The target is a peptidase S24/S26A/S26B/S26C domain-containing protein from Alphaproteobacteria.

Target sequence: MNMTIINLGQITAGFPSPAADHEHNRLDLLQKLVKKPASTFVFEVQGVSMIQAGIMPGAWLVVDRSITPRNGHTVVAVVNSEFTVKRFGYQDGHPALFSANKKYAPILFKEFDELEIWGVATYCINPLV

Starting nanobody (both chains are numbered sequentially): QVQLVESGGGLVQPGGSLRLSCAASGFTIDFKILSWVRQAPGEGFEWVSSISYSSSTEDGDSAKGRFTTSRDDAKNTLYLQMSNLQPEDTGVYYCATGGRKYLFTGRASWGQGTQVTVSS

The predicted pose of the binder on its target:
């Protein structure tokens, strides 16, 4: 069953301004968030390792396994047989997984260490209430 | 879909050479360790070599001095240059994701293999 939601256009988060869009469109939120259903999954985030990137505990991550990981992507990786949310990148020419929290050190990968990226996060849905 | 496809196998005389290729699709190889593995008729799998992110290699005993593993990340392809081939090198050659210890974890992706036959 698909649910559609009315898109009311743009809203300003700063100083008040005139409404920019008076036209209403139907929005299928699942279709917007899920481009490739067969490769897309959702995780509920636990912990605070990515909080400085705006990924809060209790958020939902939309993850697409068909996307090739690139430098700077937020990813779900497998570390010590557990899923974890990290930023994929490089340090000193080697792949690395970074947290967005100063309390957590990056995970560095040497020449023959296995790096397993399970999927690339495409959206984060934080609860605000 | 993740896919590895080997090619370049064939029939060659003892002392001959072959260059195997492994084309990857559905993922990029540029941060992956990759390996070559072979299986002689009636035998188990034998690790041939692994190549790291930065093209450093680890070679099995059968490969040392005769086989060279390389990668071209721009072409998403792994290579095995084999020289001075002997009948004992006959078998099916597979490429796989991961280093030596990762190959049999169930998490590695494997190709279908290419046949190499060394005979007079």
């Amino acid at each position: 069953m698909n649910m559609t939601i009315i898109n009311l256009g743009q809203i300003t988060a700063g100083f008040p301004s005139p409404a920019a869009d008076h036209e209403h469109n139907r929005l299928d939120l699942l279709q917007k968030l899920v481009k490739k259903p067969a490769s897309t999954f959702v995780f509920e985030v636990q912990g605070v390792s990515m909080i400085q990137a705006g990924i809060m505990p209790g958020a939902w991550l939309v993850v697409d396994r068909s996307i090739t990981p690139r430098n700077g992507h937020t990813v779900v990786a497998v570390v010590n047989s557990e899923f974890t949310v990290k930023r994929f990148g490089y340090q000193d020419g080697h792949p690395a997984l970074f947290s967005a929290n100063k309390k957590y050190a990056p995970i560095l990968f040497k020449e023959f260490d296995e790096l397993e990226i399970w999927g690339v996060a495409t959206y984060c849905i934080n609860p605000l209430v | 879909q993740v896919q590895l496809v080997e090619s370049g196998g064939g029939l060659v005389q003892p002392g001959g050479s072959l260059r195997l290729s492994c084309a990857a699709s559905g993922f990029t190889i540029d941060f992956k360790i990759l390996s070559w593995v072979r299986q002689a008729p009636g035998e188990g799998f034998e690790w041939v070599s692994s190549i790291s992110y930065s093209s450093s290699t680890e070679d099995g005993d059968s490969a040392k001095g005769r086989f060279t593993t390389s990668r071209d990340d721009a072409k998403n392809t792994l290579y095995l240059q084999m020289s001075n081939l002997q009948p004992e090198d006959t078998g099916v050659y597979y490429c796989a994701t991961g280093g030596r210890k990762y190959l049999f974890t169930g998490r590695a992706s494997w190709g279908q293999g290419t046949q190499v036959t060394v005979s007079s």

All structures and effects here are computed, from comparisons of predicted interfaces, and none is measured.

## Variant 1: positions 28, 51, 52 and 102

T28→F + I51→F + S52→R + Y102→H ranks far lower than the starting design, with no reliable pose. In the starting binder, T28 rests on target T68, I51 grazes F112, Y102 lies against E114, and S52 hydrogen-bonds to E111 while touching F112. Arginine may be too long for that close serine contact, but any of the swaps could be responsible.

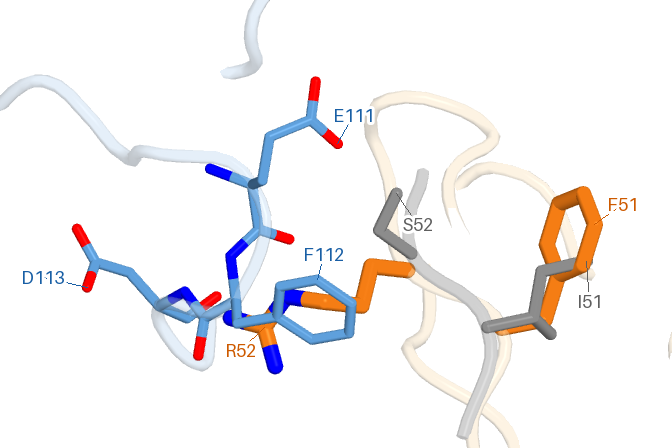
S52→R and I51→F near target E111, F112 and D113, overlaid on the earlier pose, with old side chains gray, new ones orange and target residues blue. Dashes in these pictures mark polar contacts in a single prediction; only those that persist from model to model count as bonds in the text.

## Variant 2: positions 53 and 107

Y53→K + R107→S is predicted to bind far worse. The binder gives up both a CDR2 ring lying against target P95 and E111 and a CDR3 salt bridge to target E116. Without a credible pose, I cannot say which loss matters.

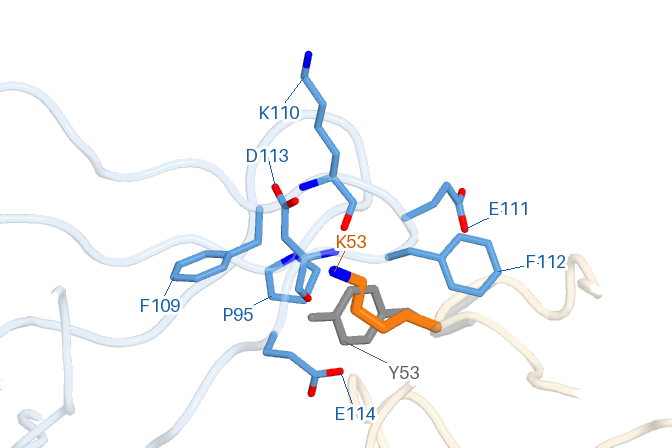
Y53→K, overlaid on the earlier pose, beside target P95 and F109 through E114.

## Variant 3: position 58

E58→R leaves the ranking essentially unchanged. Either side chain leans on target F112, which suggests that this CDR2 contact cares little about charge. Binder Y102 gains a hydrogen bond to target E116, to no evident benefit, and the starting design remains the running best.

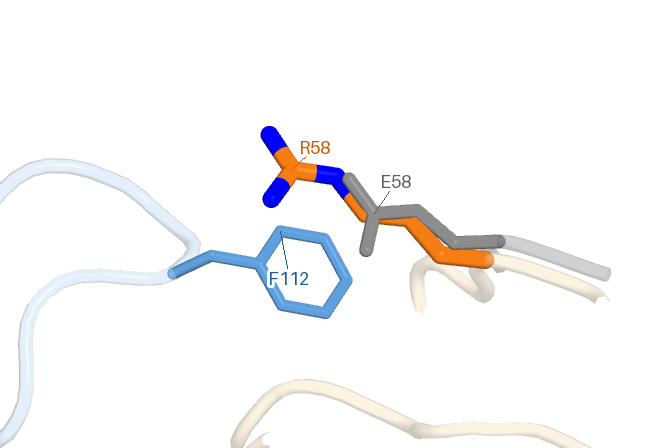
E58→R next to target F112.

## Variant 4: positions 98 and 99

G98→L + G99→A is predicted to destabilize the complex severely, and its placement becomes uncertain. Both CDR3 glycines sit by target E114: G98 just brushes it, and G99 hydrogen-bonds to it through the backbone. Side chains could crowd that approach or forbid a conformation that glycine allows.

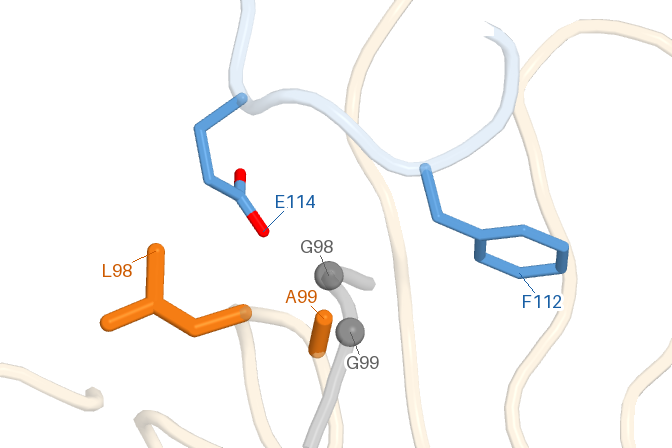
G99→A and G98→L near target F112 and E114.

## Variant 5: positions 31, 53, 54 and 107

With F31→M + Y53→R + S54→N + R107→Y, the design ranks far lower and finds no dependable pose. Binder F31 normally nestles among target P69, F88, L115 and I117, a greasy patch that a flexible methionine may fill less well. However, Y53's packing, S54's hydrogen bond to target E111 and R107's salt bridge are all disturbed too.

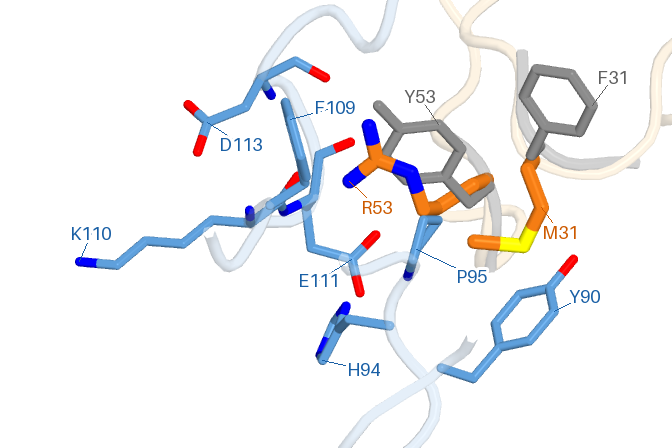
Y53→R and F31→M, overlaid on the earlier pose, near target Y90, P95, F109 and E111.

## Variant 6: positions 30, 31, 57 and 98

D30→W + F31→I + T57→I + G98→N is predicted to bind worse, again without a trustworthy pose. Binder D30, T57 and G98 only skim target Y90, F112 and E114, respectively. F31 has the most contact to lose, so its ring is a plausible suspect, although added bulk elsewhere could also be the cause.

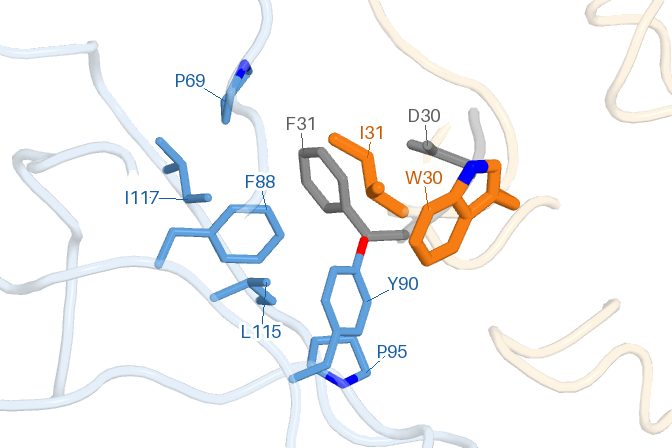
F31→I and D30→W, overlaid on the earlier pose, near target P69, F88, Y90 and I117.

## Variant 7: position 58

E58→Q makes no appreciable difference to the ranking and is not kept. Glutamine lies against target F112 as glutamate and arginine do. Negative, neutral and positive side chains all serve, so the contact probably comes from the aliphatic stem they share.

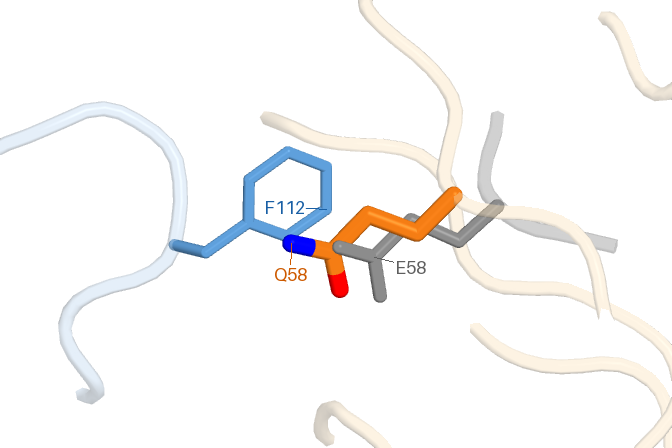
E58→Q beside target F112.

## Variant 8: position 56

S56→T ranks level with the running best, still the starting design. The binder's serine hardly reaches target E111 and F112. Threonine, with its extra methyl, does settle against F112, but apparently adds too little to count.

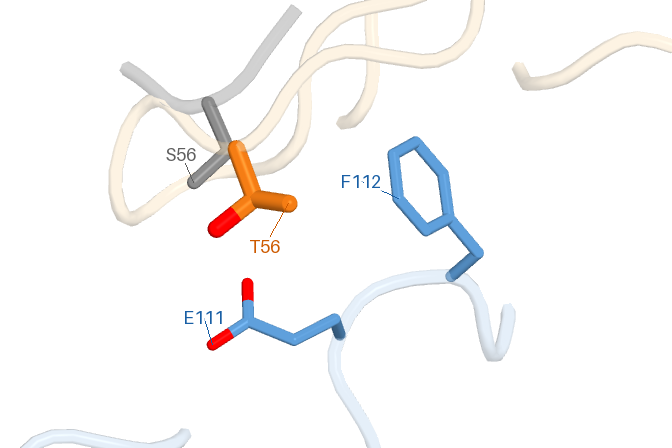
S56→T near target E111 and F112.

## Variant 9: positions 28 and 58

T28→V + E58→R is predicted to stabilize the complex and becomes the running best. Binder T28 touched target T68, whereas V28 lies against S66 and I67 and makes a main-chain hydrogen bond with the backbone of R65. Nearby in CDR1, D30 now meets target T68, K32 bonds to the backbone of I117, and F31 trades L115 for P95.

R58 still rests on target F112 and was neutral alone, so valine is the likely source of the gain. Replacing a hydroxyl with a methyl may let the loop seat itself differently.

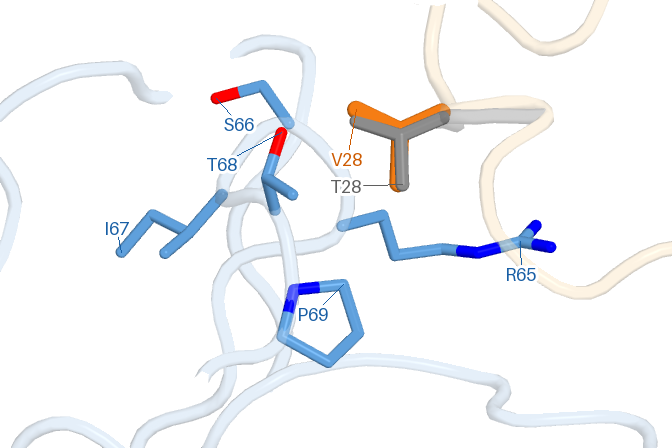
T28→V along target R65 through P69, with the old binder overlaid on the new pose.

## Variant 10: position 54

For S54→Y, predicted binding is about the same, and serine stays. The tyrosine drops the hydrogen bond to target E111, lies against that residue instead, and bonds to the backbone of G93. Binder F31 also regains target L115. The exchange seems to be an even one.

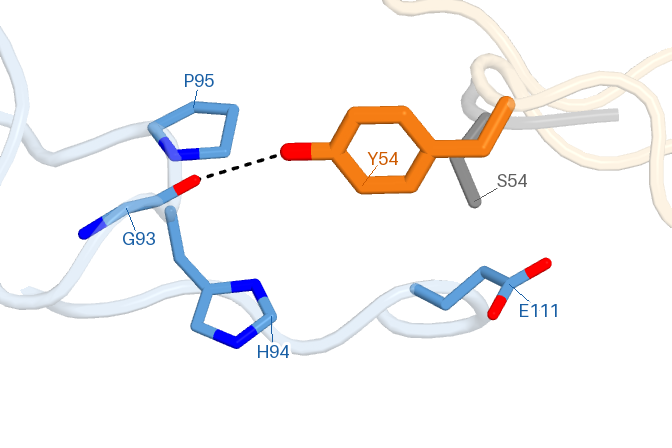
S54→Y among target G93, H94, P95 and E111.

## Variant 11: position 33

I33→N ranks higher and is carried forward. The binder's isoleucine could only press against target F112 and E114. Asparagine keeps that packing and adds hydrogen bonds to E114 and to the backbone of F112 and D113. An amide, able to donate and accept, seems well matched to this acidic loop and its exposed main chain. Meanwhile, binder F31 picks up target L115 and Y53 lets go of E111.

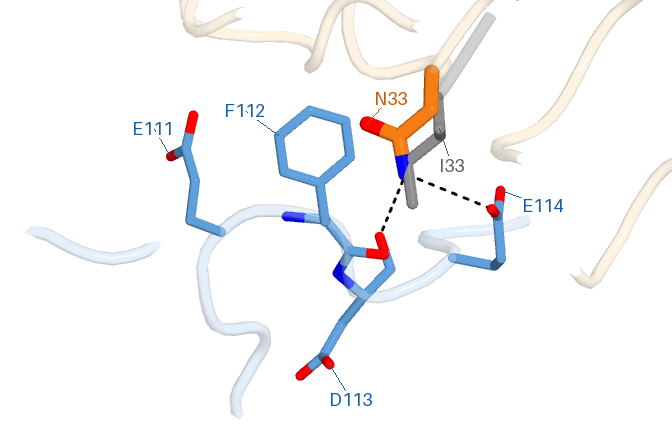
I33→N against the target loop from E111 to E114.

## Variant 12: positions 30 and 33

D30→G + N33→V is predicted to destabilize the complex, so both swaps are discarded. Glycine loses the packing and hydrogen bond that binder D30 had with target T68. Valine retains only a contact with target F112, shedding all of the asparagine's hydrogen bonds. Binder Y102 and R107 also lose their hold on target E116, and some new packing elsewhere does not compensate. This fits a preference for a polar residue at 33, though the two swaps cannot be separated.

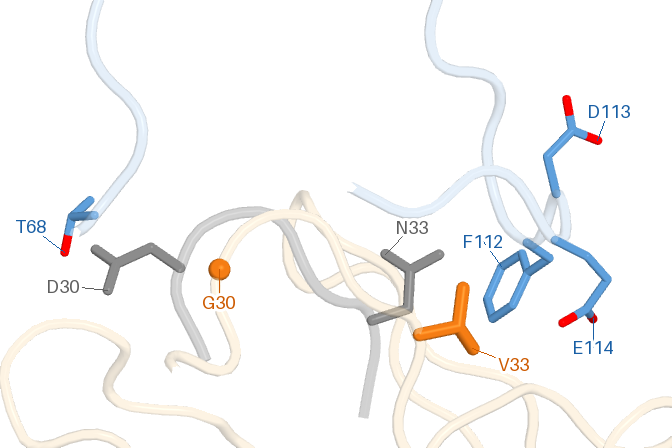
N33→V and D30→G near target T68, F112, D113 and E114.

## Variant 13: positions 26, 30, 31 and 98

G26→S + D30→T + F31→N + G98→S falls far lower in the ranking and yields no convincing pose. In the running best, the two glycines make only glancing contacts, D30 bonds to target T68, and F31 sits among target P69, F88, Y90, P95 and L115. A small polar amide should suit that patch poorly, but the other swaps may share the blame.

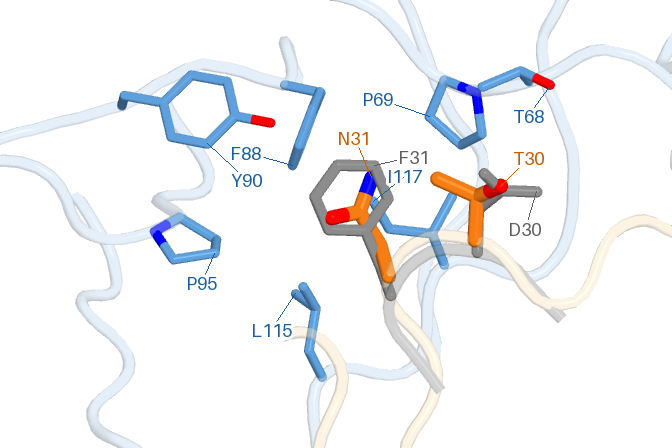
F31→N and D30→T near target T68, P69, F88, Y90 and P95.

## Variant 14: position 107

R107→L is predicted to bind far better, making it the new running best. Arginine formed a salt bridge with target E116, while leucine lies on V78, S81 and F83. Covering this largely nonpolar surface appears to be worth more than an ion pair that competes with water. It also suggests that losing the bridge does not by itself explain variants 2 and 5.

The effects extend across the interface. Binder V2 reaches target F41, F31 exchanges target Y90 and L115 for F109 and I117, and D30 loses its hydrogen bond to T68.

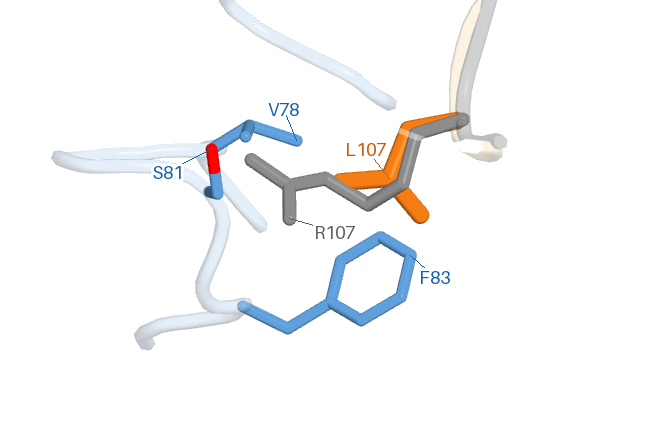
R107→L at target V78, S81 and F83, with the old binder overlaid on the new pose.

## Variant 15: position 27

F27→I ranks lower, and the binder keeps its phenylalanine. Both residues touch target R65, so the contacts do not explain the drop. The ring may make a better partner for arginine, or it may help shape CDR1.

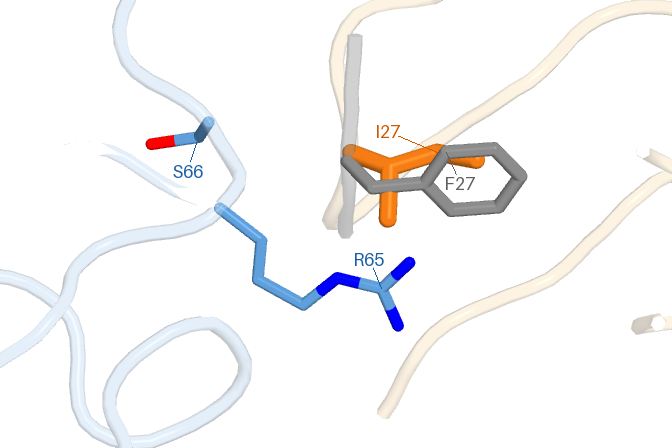
F27→I beside target R65 and S66.

## Variant 16: positions 26, 50, 56 and 107

G26→Y + S50→T + S56→G + L107→F is predicted to stabilize the complex further, and all four swaps are kept. Binder Y26 rests on target A38, where glycine only skirted S39, R65 and S66. T50 keeps the serine's contact with target F112, and G56 gains a backbone hydrogen bond to E111. F107 covers the same target residues as leucine and adds E82. The contacts of binder V2 with target F41 and of Y53 with E111 disappear. Several of these changes could help, and none can be credited alone.

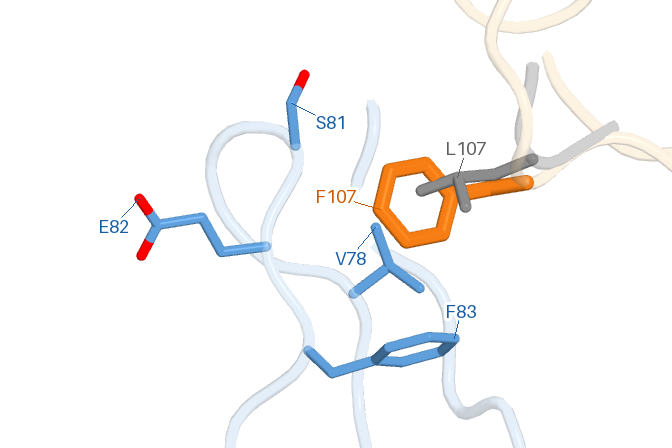
L107→F against target V78, S81, E82 and F83.

## What the target wants

Variant 16 is the best design overall. It ranks far higher than the start and has a confidently predicted interface.

Final nanobody: QVQLVESGGGLVQPGGSLRLSCAASYFVIDFKNLSWVRQAPGEGFEWVSTISYSSGTRDGDSAKGRFTTSRDDAKNTLYLQMSNLQPEDTGVYYCATGGRKYLFTGFASWGQGTQVTVSS

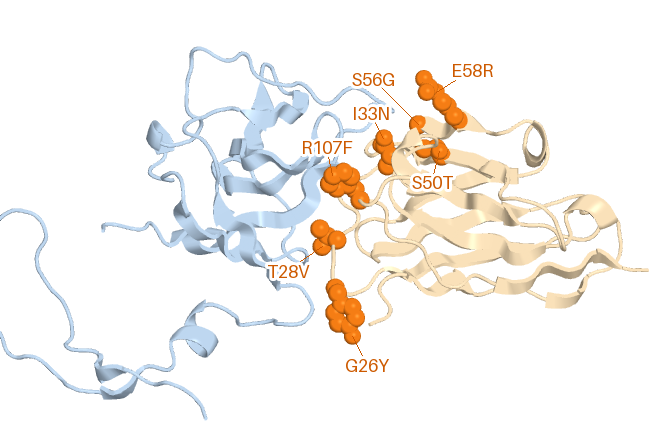
The final complex, with the target pale blue, the binder pale orange and side chains that differ from the start as orange spheres.

The predictions favor hydrophobic side chains on the target's nonpolar patches. Binder position 107 does best with leucine or phenylalanine over target V78 and F83, even at the cost of a salt bridge. In CDR1, they favor phenylalanine at 27 against target R65, valine at 28 along R65 to I67, and probably the F31 ring among P69, F88, P95, F109 and I117.

The target's acidic stretch seems to call for hydrogen-bonding partners. Binder N33 holds the backbone of target D113 in the final model, S52, S54 and G56 engage E111, and Y102 bonds to E116. Position 58 tolerates either charge, and 54 also accepts tyrosine.

The predictions argue against arginine at 107 and isoleucine at 27 or 33. Replacing binder F31, S52, Y53, G98 or G99 also looks risky, although those positions were only ever changed alongside others.